# Designing a minibinder against ribonuclease VapC

Target, ribonuclease VapC from the Terrabacteria group: MTYLFDTDRAADWLNGRADARQLVTRLLPTGIAISAVSYAEIVEGILGGRDPAREEEGFQTFLRAIPVLGIDAAIARRTGELRLDLRRRGLGVNHRALDLFVAATALEHGLTLVTRNTRHYRDVPGLTLYQDA

Starting binder: SDDALLGMSAESLAVVIRFLVRLLLQVPRDNDGDDDDDDDDKEIKRLSRLIVFFERFYRKKRDRERRRS

This is the structural model for those sequences.
């Protein structure tokens, strides 16, 4: 297991973007996961979307190859430690609380985070971001 | 599959929910009443939605665990 997709990259695949499908094809052999945060956000988007039954089927296909990493006390503790470290450096945390939770998941599992929103993660110590270019 | 999320204990979900509630309470919103920061509003909505989602999942997991006991 090497890569953690955040919500935006997983949603790009589910929305049928060609670049997202190429990215998954390229990265899947080394292992892709999503966090429980992303799972919840994707399910909410599906249930509020235009064709929930069809979108749910696509998500179940995605999940056959891509596991969901559960949430536990260790990840919650890691998130708290990360937030404290960033605040001591004078950096904002509350505008990106869920992104920092995703970052803590990647750090706890030793994964490379795959995201479009690199601005929210570049200052996270020890976090490896996938470079798509 | 849903089994990865269903494998989480009700206790672990309760910890996550309490943590998310703490995060929600830390997002600024009681400045002068003119606090229109779009990032803060979006984060409040995102956190609130996830708390509701995990509370529903917690109830399902707790009910399943009670049926086994």
């Amino acid at each position: 297991m090497t890569y953690l997709f955040d919500t935006d990259r997983a949603a790009d695949w589910l929305n049928g973007r060609a670049d997202a499908r190429q990215l998954v094809t390229r990265l899947l052999p080394t292992g892709i996961a999503i966090s429980a945060v992303s799972y919840a956000e994707i399910v909410e988007g599906i249930l509020g979307g235009r064709d929930p039954a069809r979108e749910e089927e696509g998500f179940q296909t995605f999940l056959r190859a891509i596991p969901v990493l559960g949430i536990d006390a260790a990840i919650a503790r890691r998130t708290g430690e990360l937030r404290l470290d960033l605040r001591r450096r004078g950096l904002g945390v509350n505008h990106r609380a869920l992104d920092l939770f995703v970052a803590a998941t990647a750090l706890e599992h030793g994964l490379t985070l795959v995201t479009r929103n690199t601005r929210h993660y570049r200052d996270v110590p020890g976090l490896t971001l996938y470079q798509d270019a | 599959s849903d089994d990865a999320l269903l494998g989480m204990s009700a206790e672990s979900l309760a910890v996550v929910i309490r943590f998310l509630v703490r995060l929600l309470l830390q997002v600024p919103r009681d400045n002068d009443g003119d606090d229109d920061d779009d990032d803060d509003d979006k984060e409040i909505k995102r956190l609130s939605r996830l708390i509701v989602f995990f509370e529903r999942f917690y109830r399902k997991k707790r009910d399943r665990e009670r049926r086994r006991s």

All structures and outcomes here are computed predictions, not experimental measurements.

## 1. L20K+L23Y

In the binder's first helix, L20 grazes target L98, and L23 rests against target R83 and A97. Is L20K+L23Y expected to enhance or reduce affinity?

Result: Expected to reduce it. The variant has no reliable pose, so contacts cannot explain the loss. The starting design remains the parent, the best design so far.

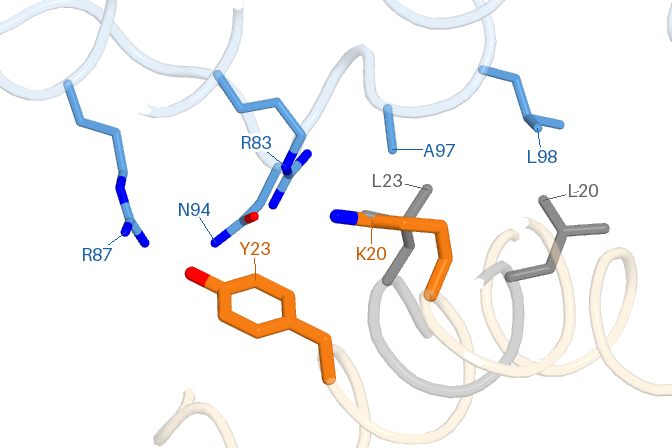
L20K+L23Y overlaid on the parent's pose near target R83, A97 and L98, with old side chains gray, new ones orange and target residues blue. Each close-up shows one of several predicted models, with close polar atoms joined by dashes; the text counts only contacts that most of the models share.

## 2. L23Y

Consider L23Y alone, replacing the leucine against target R83 and A97. Does it raise, lower or preserve predicted binding?

Result: Raises it greatly, and this variant becomes the parent. Y23 lies against target R83 and F101, whose flat groups probably suit an aromatic ring. This implicates L20K in the previous loss, perhaps because it puts charge beside a nonpolar patch.

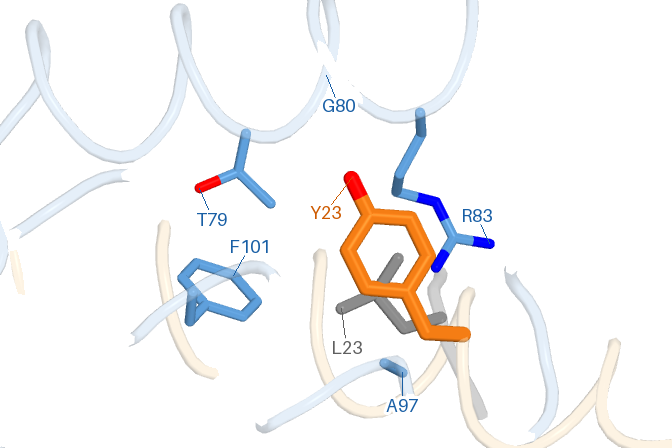
L23Y beside target R83, A97 and F101.

## 3. E43M+L47Q

In the binder's second helix, E43 contacts target H95, R96 and A97 and hydrogen-bonds to the backbone of A97 and L98, two residues that binder L47 also touches. With E43M+L47Q, would the modelled complex be more or less stable?

Result: Far less stable, with no dependable pose. This variant alone cannot show which change is responsible.

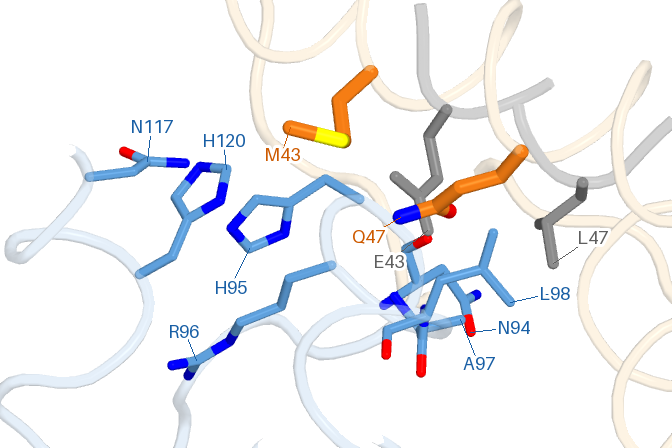
E43M+L47Q near target H95, R96, A97 and L98.

## 4. F19M+D39E

Binder F19, in the first helix, brushes target A76 and F101. Binder D39, in the second, forms a salt bridge with target R119. Is F19M+D39E expected to enhance or reduce affinity?

Result: Expected to enhance it, and both changes carry forward. M19 settles against target A76, T79 and F101, while E39 keeps the bridge, touches target H95 and hydrogen-bonds to H120. Methionine's flexibility, glutamate's longer reach or both may help.

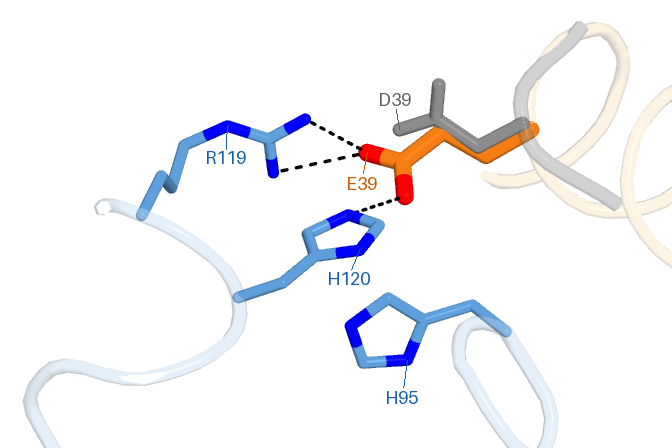
D39E with target H95, R119 and H120.

## 5. D30A+R46Y

Consider D30A+R46Y. Binder loop residue D30 has no lasting target contact, while second-helix R46 forms salt bridges with target E41 and D99 and touches L98. Does the pair raise, lower or preserve predicted binding?

Result: Lowers it sharply, leaving no reliable pose. Removing the positive charge between two target acids is the likelier cause, though it is not isolated.

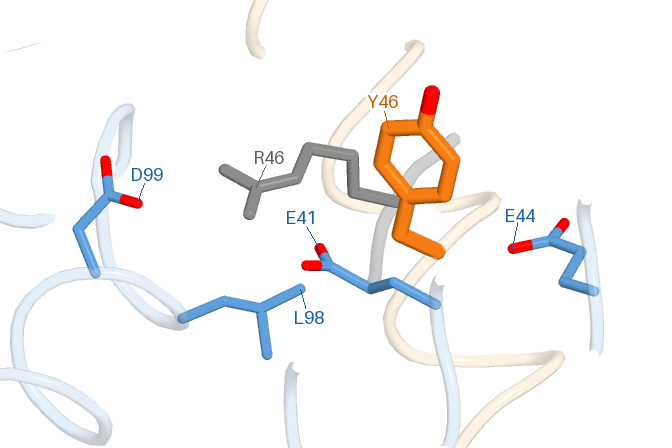
R46Y near target E41, L98 and D99.

## 6. L20Y+R46H

Binder L20 now rests on target F101, and binder R46 pairs with target E41 and D99. With L20Y+R46H, would the modelled complex be more or less stable?

Result: Far less stable, and the pose is uncertain. Histidine, short and mostly neutral, probably cannot replace arginine's bridges, though the bulkier Y20 may also contribute.

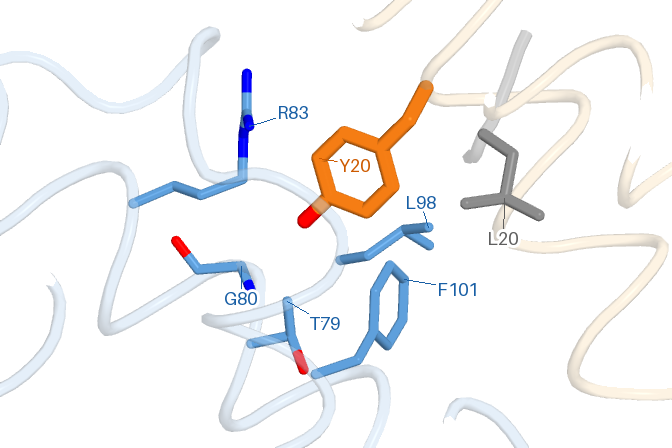
L20Y near target L98 and F101.

## 7. E43M+R49K

Binder E43 lies along target residues H95 to L98, and second-helix R49 touches target E44. Is E43M+R49K expected to enhance or reduce affinity?

Result: Expected to do neither, so the parent stays. M43 keeps target H95 and R96 but loses the backbone hydrogen bonds. K49 gains a salt bridge with target E44, while binder R46 loses its bridge to D99. Gains and losses may cancel.

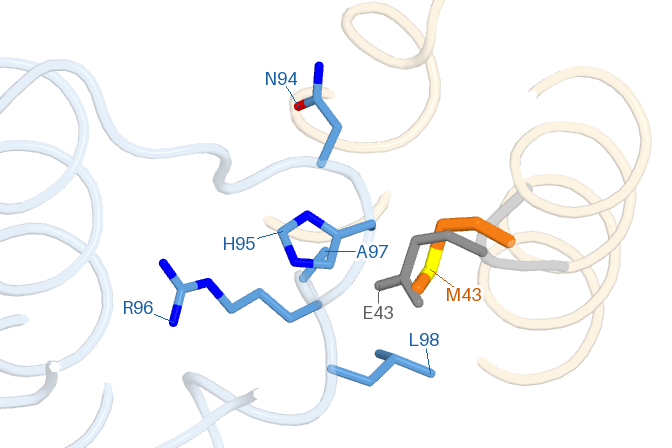
E43M beside target H95, R96 and A97.

## 8. A4P

Consider A4P, in the binder's opening loop, where alanine makes no steady contact. Does it raise, lower or preserve predicted binding?

Result: Preserves it, and the change is not kept. P4 meets target Y39 and V68, but these contacts apparently add little.

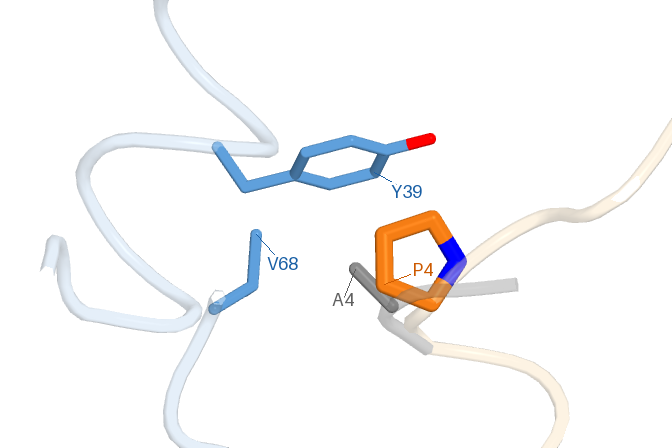
A4P with target Y39 and V68.

## 9. E43M

Binder E43 hydrogen-bonds to the target backbone at A97 and L98. With E43M alone, would the modelled complex be more or less stable?

Result: About equally stable, so E43 stays. M43 lies against target H95 and R96, which may offset the lost hydrogen bonds. Although the parent has since changed, this points to L47Q in variant 3, where a polar amide replaces a nonpolar contact.

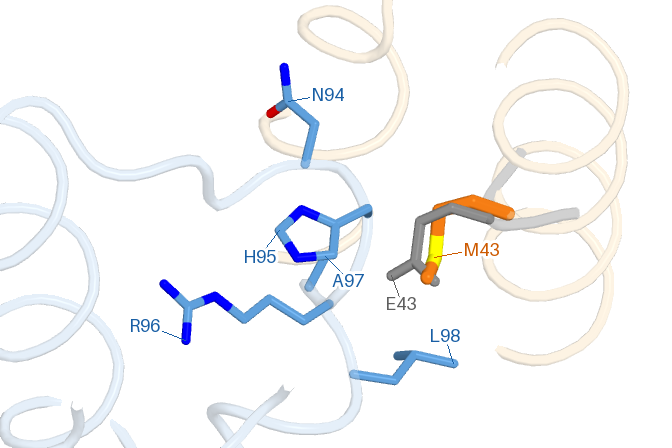
E43M along target residues N94 to L98.

## 10. V15Y+E39P

Binder V15, in the first helix, skims target A76, while binder E39 engages target H95, R119 and H120. Is V15Y+E39P expected to enhance or reduce affinity?

Result: Expected to reduce it greatly. Y15 rests on target A76, but P39 holds no contact and binder M19 loses target T79. Proline removes a charge and may distort the second helix, though Y15 could share the blame.

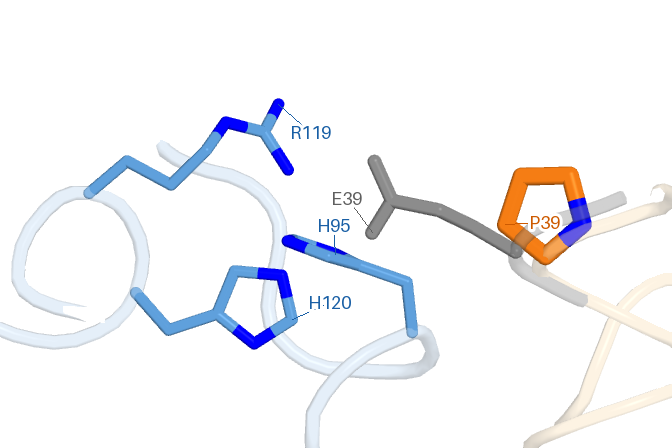
E39P near target H95, R119 and H120.

## 11. Q26E

Consider Q26E, in the binder's first helix. Q26 hydrogen-bonds to target R83 and makes a backbone hydrogen bond with target N94. Does the change raise, lower or preserve predicted binding?

Result: Preserves it, and Q26 stays. E26 keeps the backbone bond and forms a salt bridge with R83, a gain perhaps cancelled by the cost of stripping water from the charges.

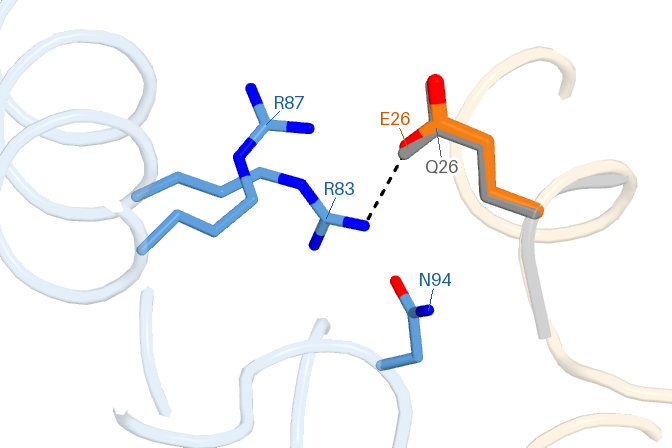
Q26E with target R83, R87 and N94.

## 12. V16L+E43M

Binder V16, in the first helix, touches target I71, and binder E43 runs along target H95 to L98. With V16L+E43M, would the modelled complex be more or less stable?

Result: About equally stable, and neither change is kept. L16 reaches target F101 as well as I71, and M43 again holds H95 and R96. Since E43M alone is neutral, leucine seems to add little.

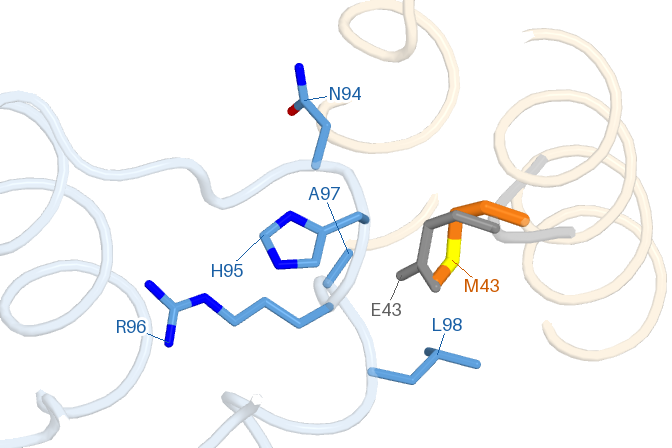
E43M near target H95, R96 and L98.

## 13. A4Y+E43L

Binder A4 has no stable partner, whereas E43 contacts target H95 to L98. Is A4Y+E43L expected to enhance or reduce affinity?

Result: Expected to reduce it greatly. Y4 only grazes target V68, L43 keeps just target H95, and binder L5 loses target Y39. Branched leucine may fit here less well than flexible methionine, but neither change is tested alone.

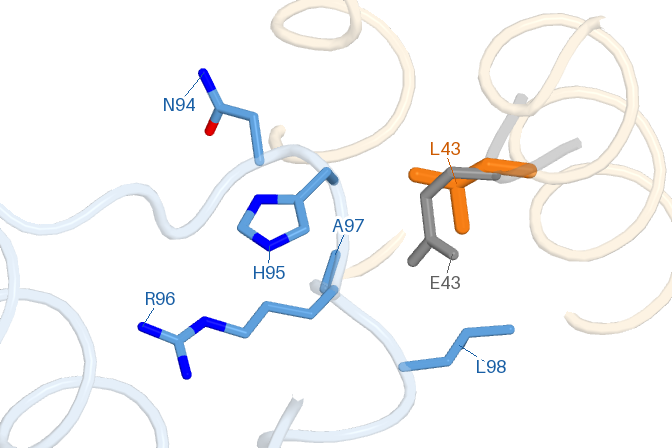
E43L beside target H95, R96 and A97.

## 14. E43R

Consider E43R, which reverses the charge of the binder residue lying against target H95, R96 and A97. Does it raise, lower or preserve predicted binding?

Result: Lowers it sharply. R43 touches only H95, hydrogen-bonding to its backbone, and binder E39 loses target H95, R119 and H120. A positive charge is probably unwelcome near target R96 and R119.

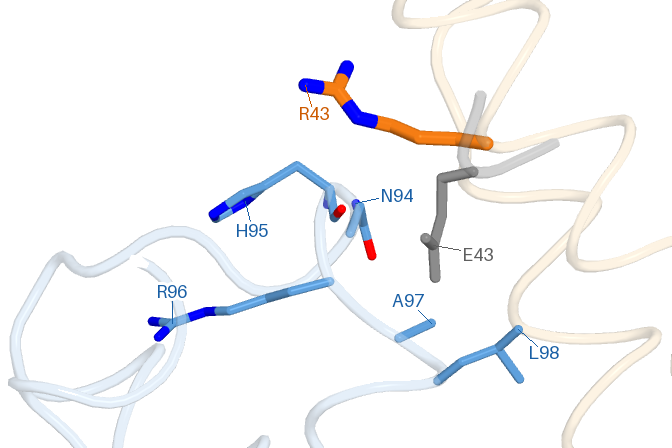
E43R along target residues N94 to L98.

## 15. Y23Q+R49H

Binder Y23 sits against target R83, A97 and F101, and binder R49 against target E44. With Y23Q+R49H, would the modelled complex be more or less stable?

Result: Less stable. Q23 loses F101, while H49 keeps E44 and adds a hydrogen bond to it. The missing ring is the likelier cause, in keeping with variant 2.

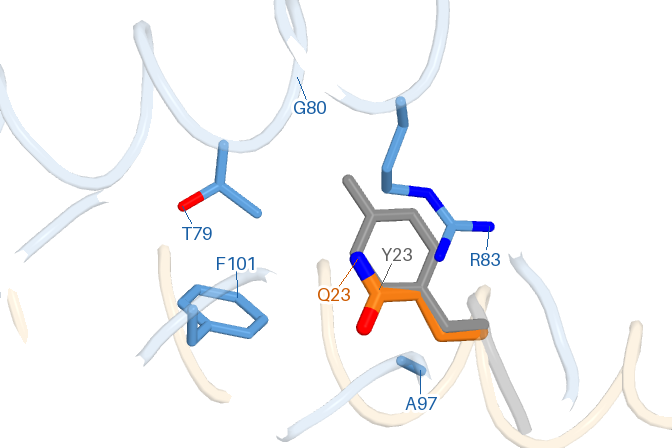
Y23Q with target R83, A97 and F101.

## 16. R49H+L50E

In the binder's second helix, R49 touches target E44, and L50 nestles among target V37, A40, E41 and L98. Is R49H+L50E expected to enhance or reduce affinity?

Result: Expected to reduce it greatly, with no trustworthy pose. An acid in leucine's largely nonpolar site is a plausible cause, though this pair cannot establish that.

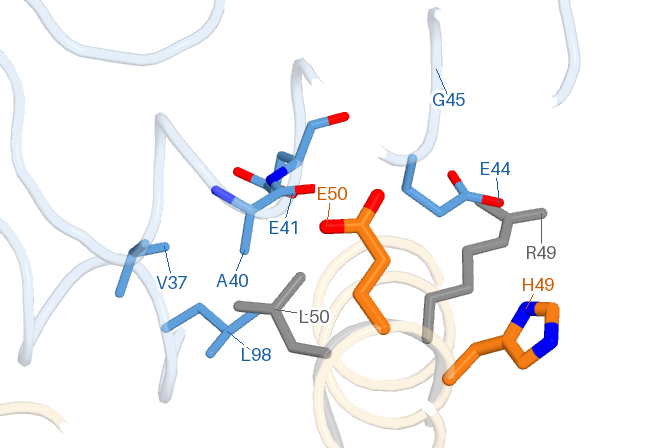
R49H+L50E overlaid on the parent's pose near target V37, E41, E44 and L98.

## 17. D2Y

Consider D2Y, in the binder's opening loop, where aspartate just brushes target Y39. Does it raise, lower or preserve predicted binding?

Result: Preserves it, so D2 stays. Y2 contacts target Y39, V43, E56 and F59, with a hydrogen bond to E56 and a backbone one to Y39. The contacts do not explain the lack of gain, though ordering a loose chain end may carry a cost.

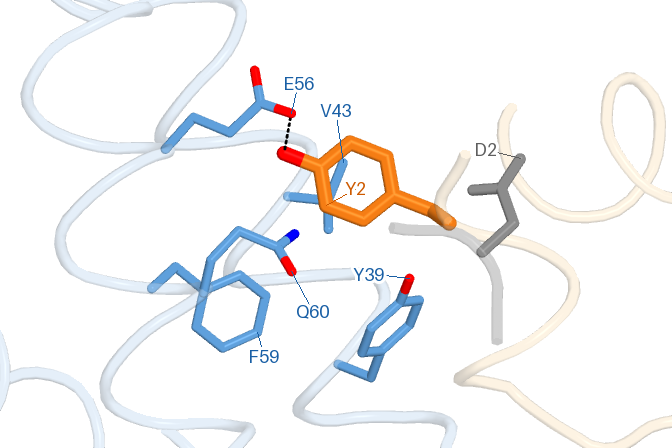
D2Y with target Y39, V43, E56 and F59.

## 18. V15T+E43K

Binder V15 lightly touches target A76, and binder E43 follows target H95 to L98. With V15T+E43K, would the modelled complex be more or less stable?

Result: Less stable. T15 still only skims A76, K43 retains just H95, and binder E39 loses its partners. The resemblance to E43R suggests that the positive charge is responsible.

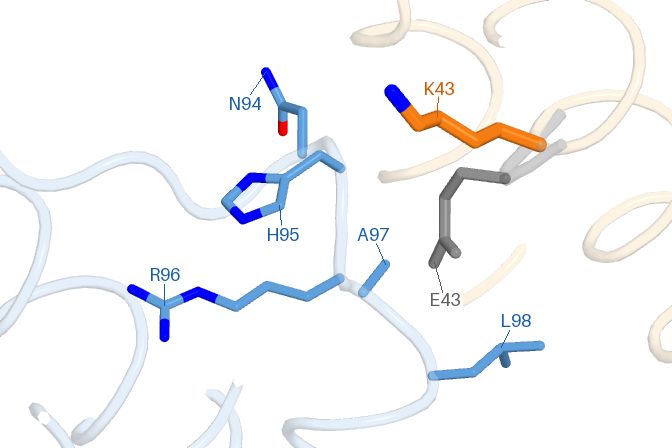
E43K beside target H95, R96 and A97.

## 19. L50E

Binder L50 fills the space among target V37, A40, E41 and L98. Is L50E alone expected to enhance or reduce affinity?

Result: Expected to reduce it greatly, again without a reliable pose. This change suffices without R49H, probably because it buries a negative charge next to target E41.

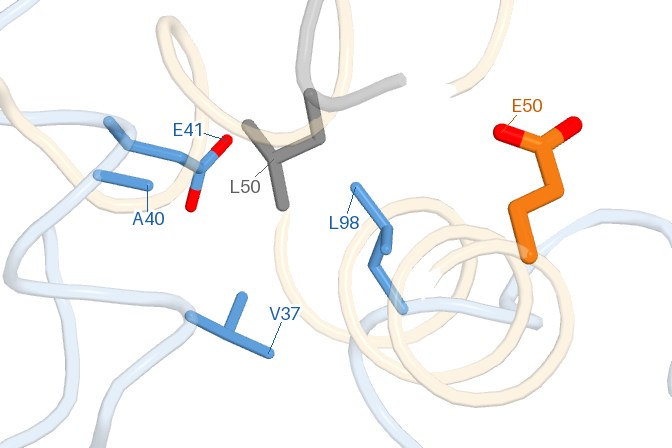
L50E overlaid on the parent's pose among target V37, A40, E41 and L98.

## What the predictions favor

The best design carries F19M+L23Y+D39E. Its interface is modelled with confidence, and it is predicted to bind far better than the start.

Final binder: SDDALLGMSAESLAVVIRMLVRYLLQVPRDNDGDDDDDEDDKEIKRLSRLIVFFERFYRKKRDRERRRS

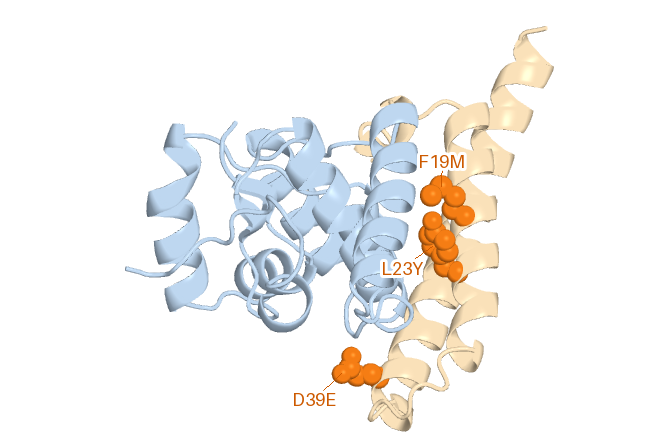
The final complex, with the target pale blue, the binder pale orange and the changed side chains as orange spheres.

On the binder's first helix, the predictions favor an aromatic ring at position 23 against target R83 and F101, with leucine beside it at 20. M19 and the second helix's E39 are favored as a pair, one meeting target A76, T79 and F101, the other target R119 and H120.

On the second helix, they favor leucines at 47 and 50 around target L98, and arginine at 46 between target E41 and D99, though the evidence for 46 and 47 comes from paired changes. Position 43 accepts glutamate or methionine, both of which reach target H95 and R96.

Extra contacts from binder positions 2 and 4 bring no predicted gain. The models argue against positive charge at 43 or 20 and an acid at 50, and less directly against glutamine at 47, leucine at 43 and proline at 39.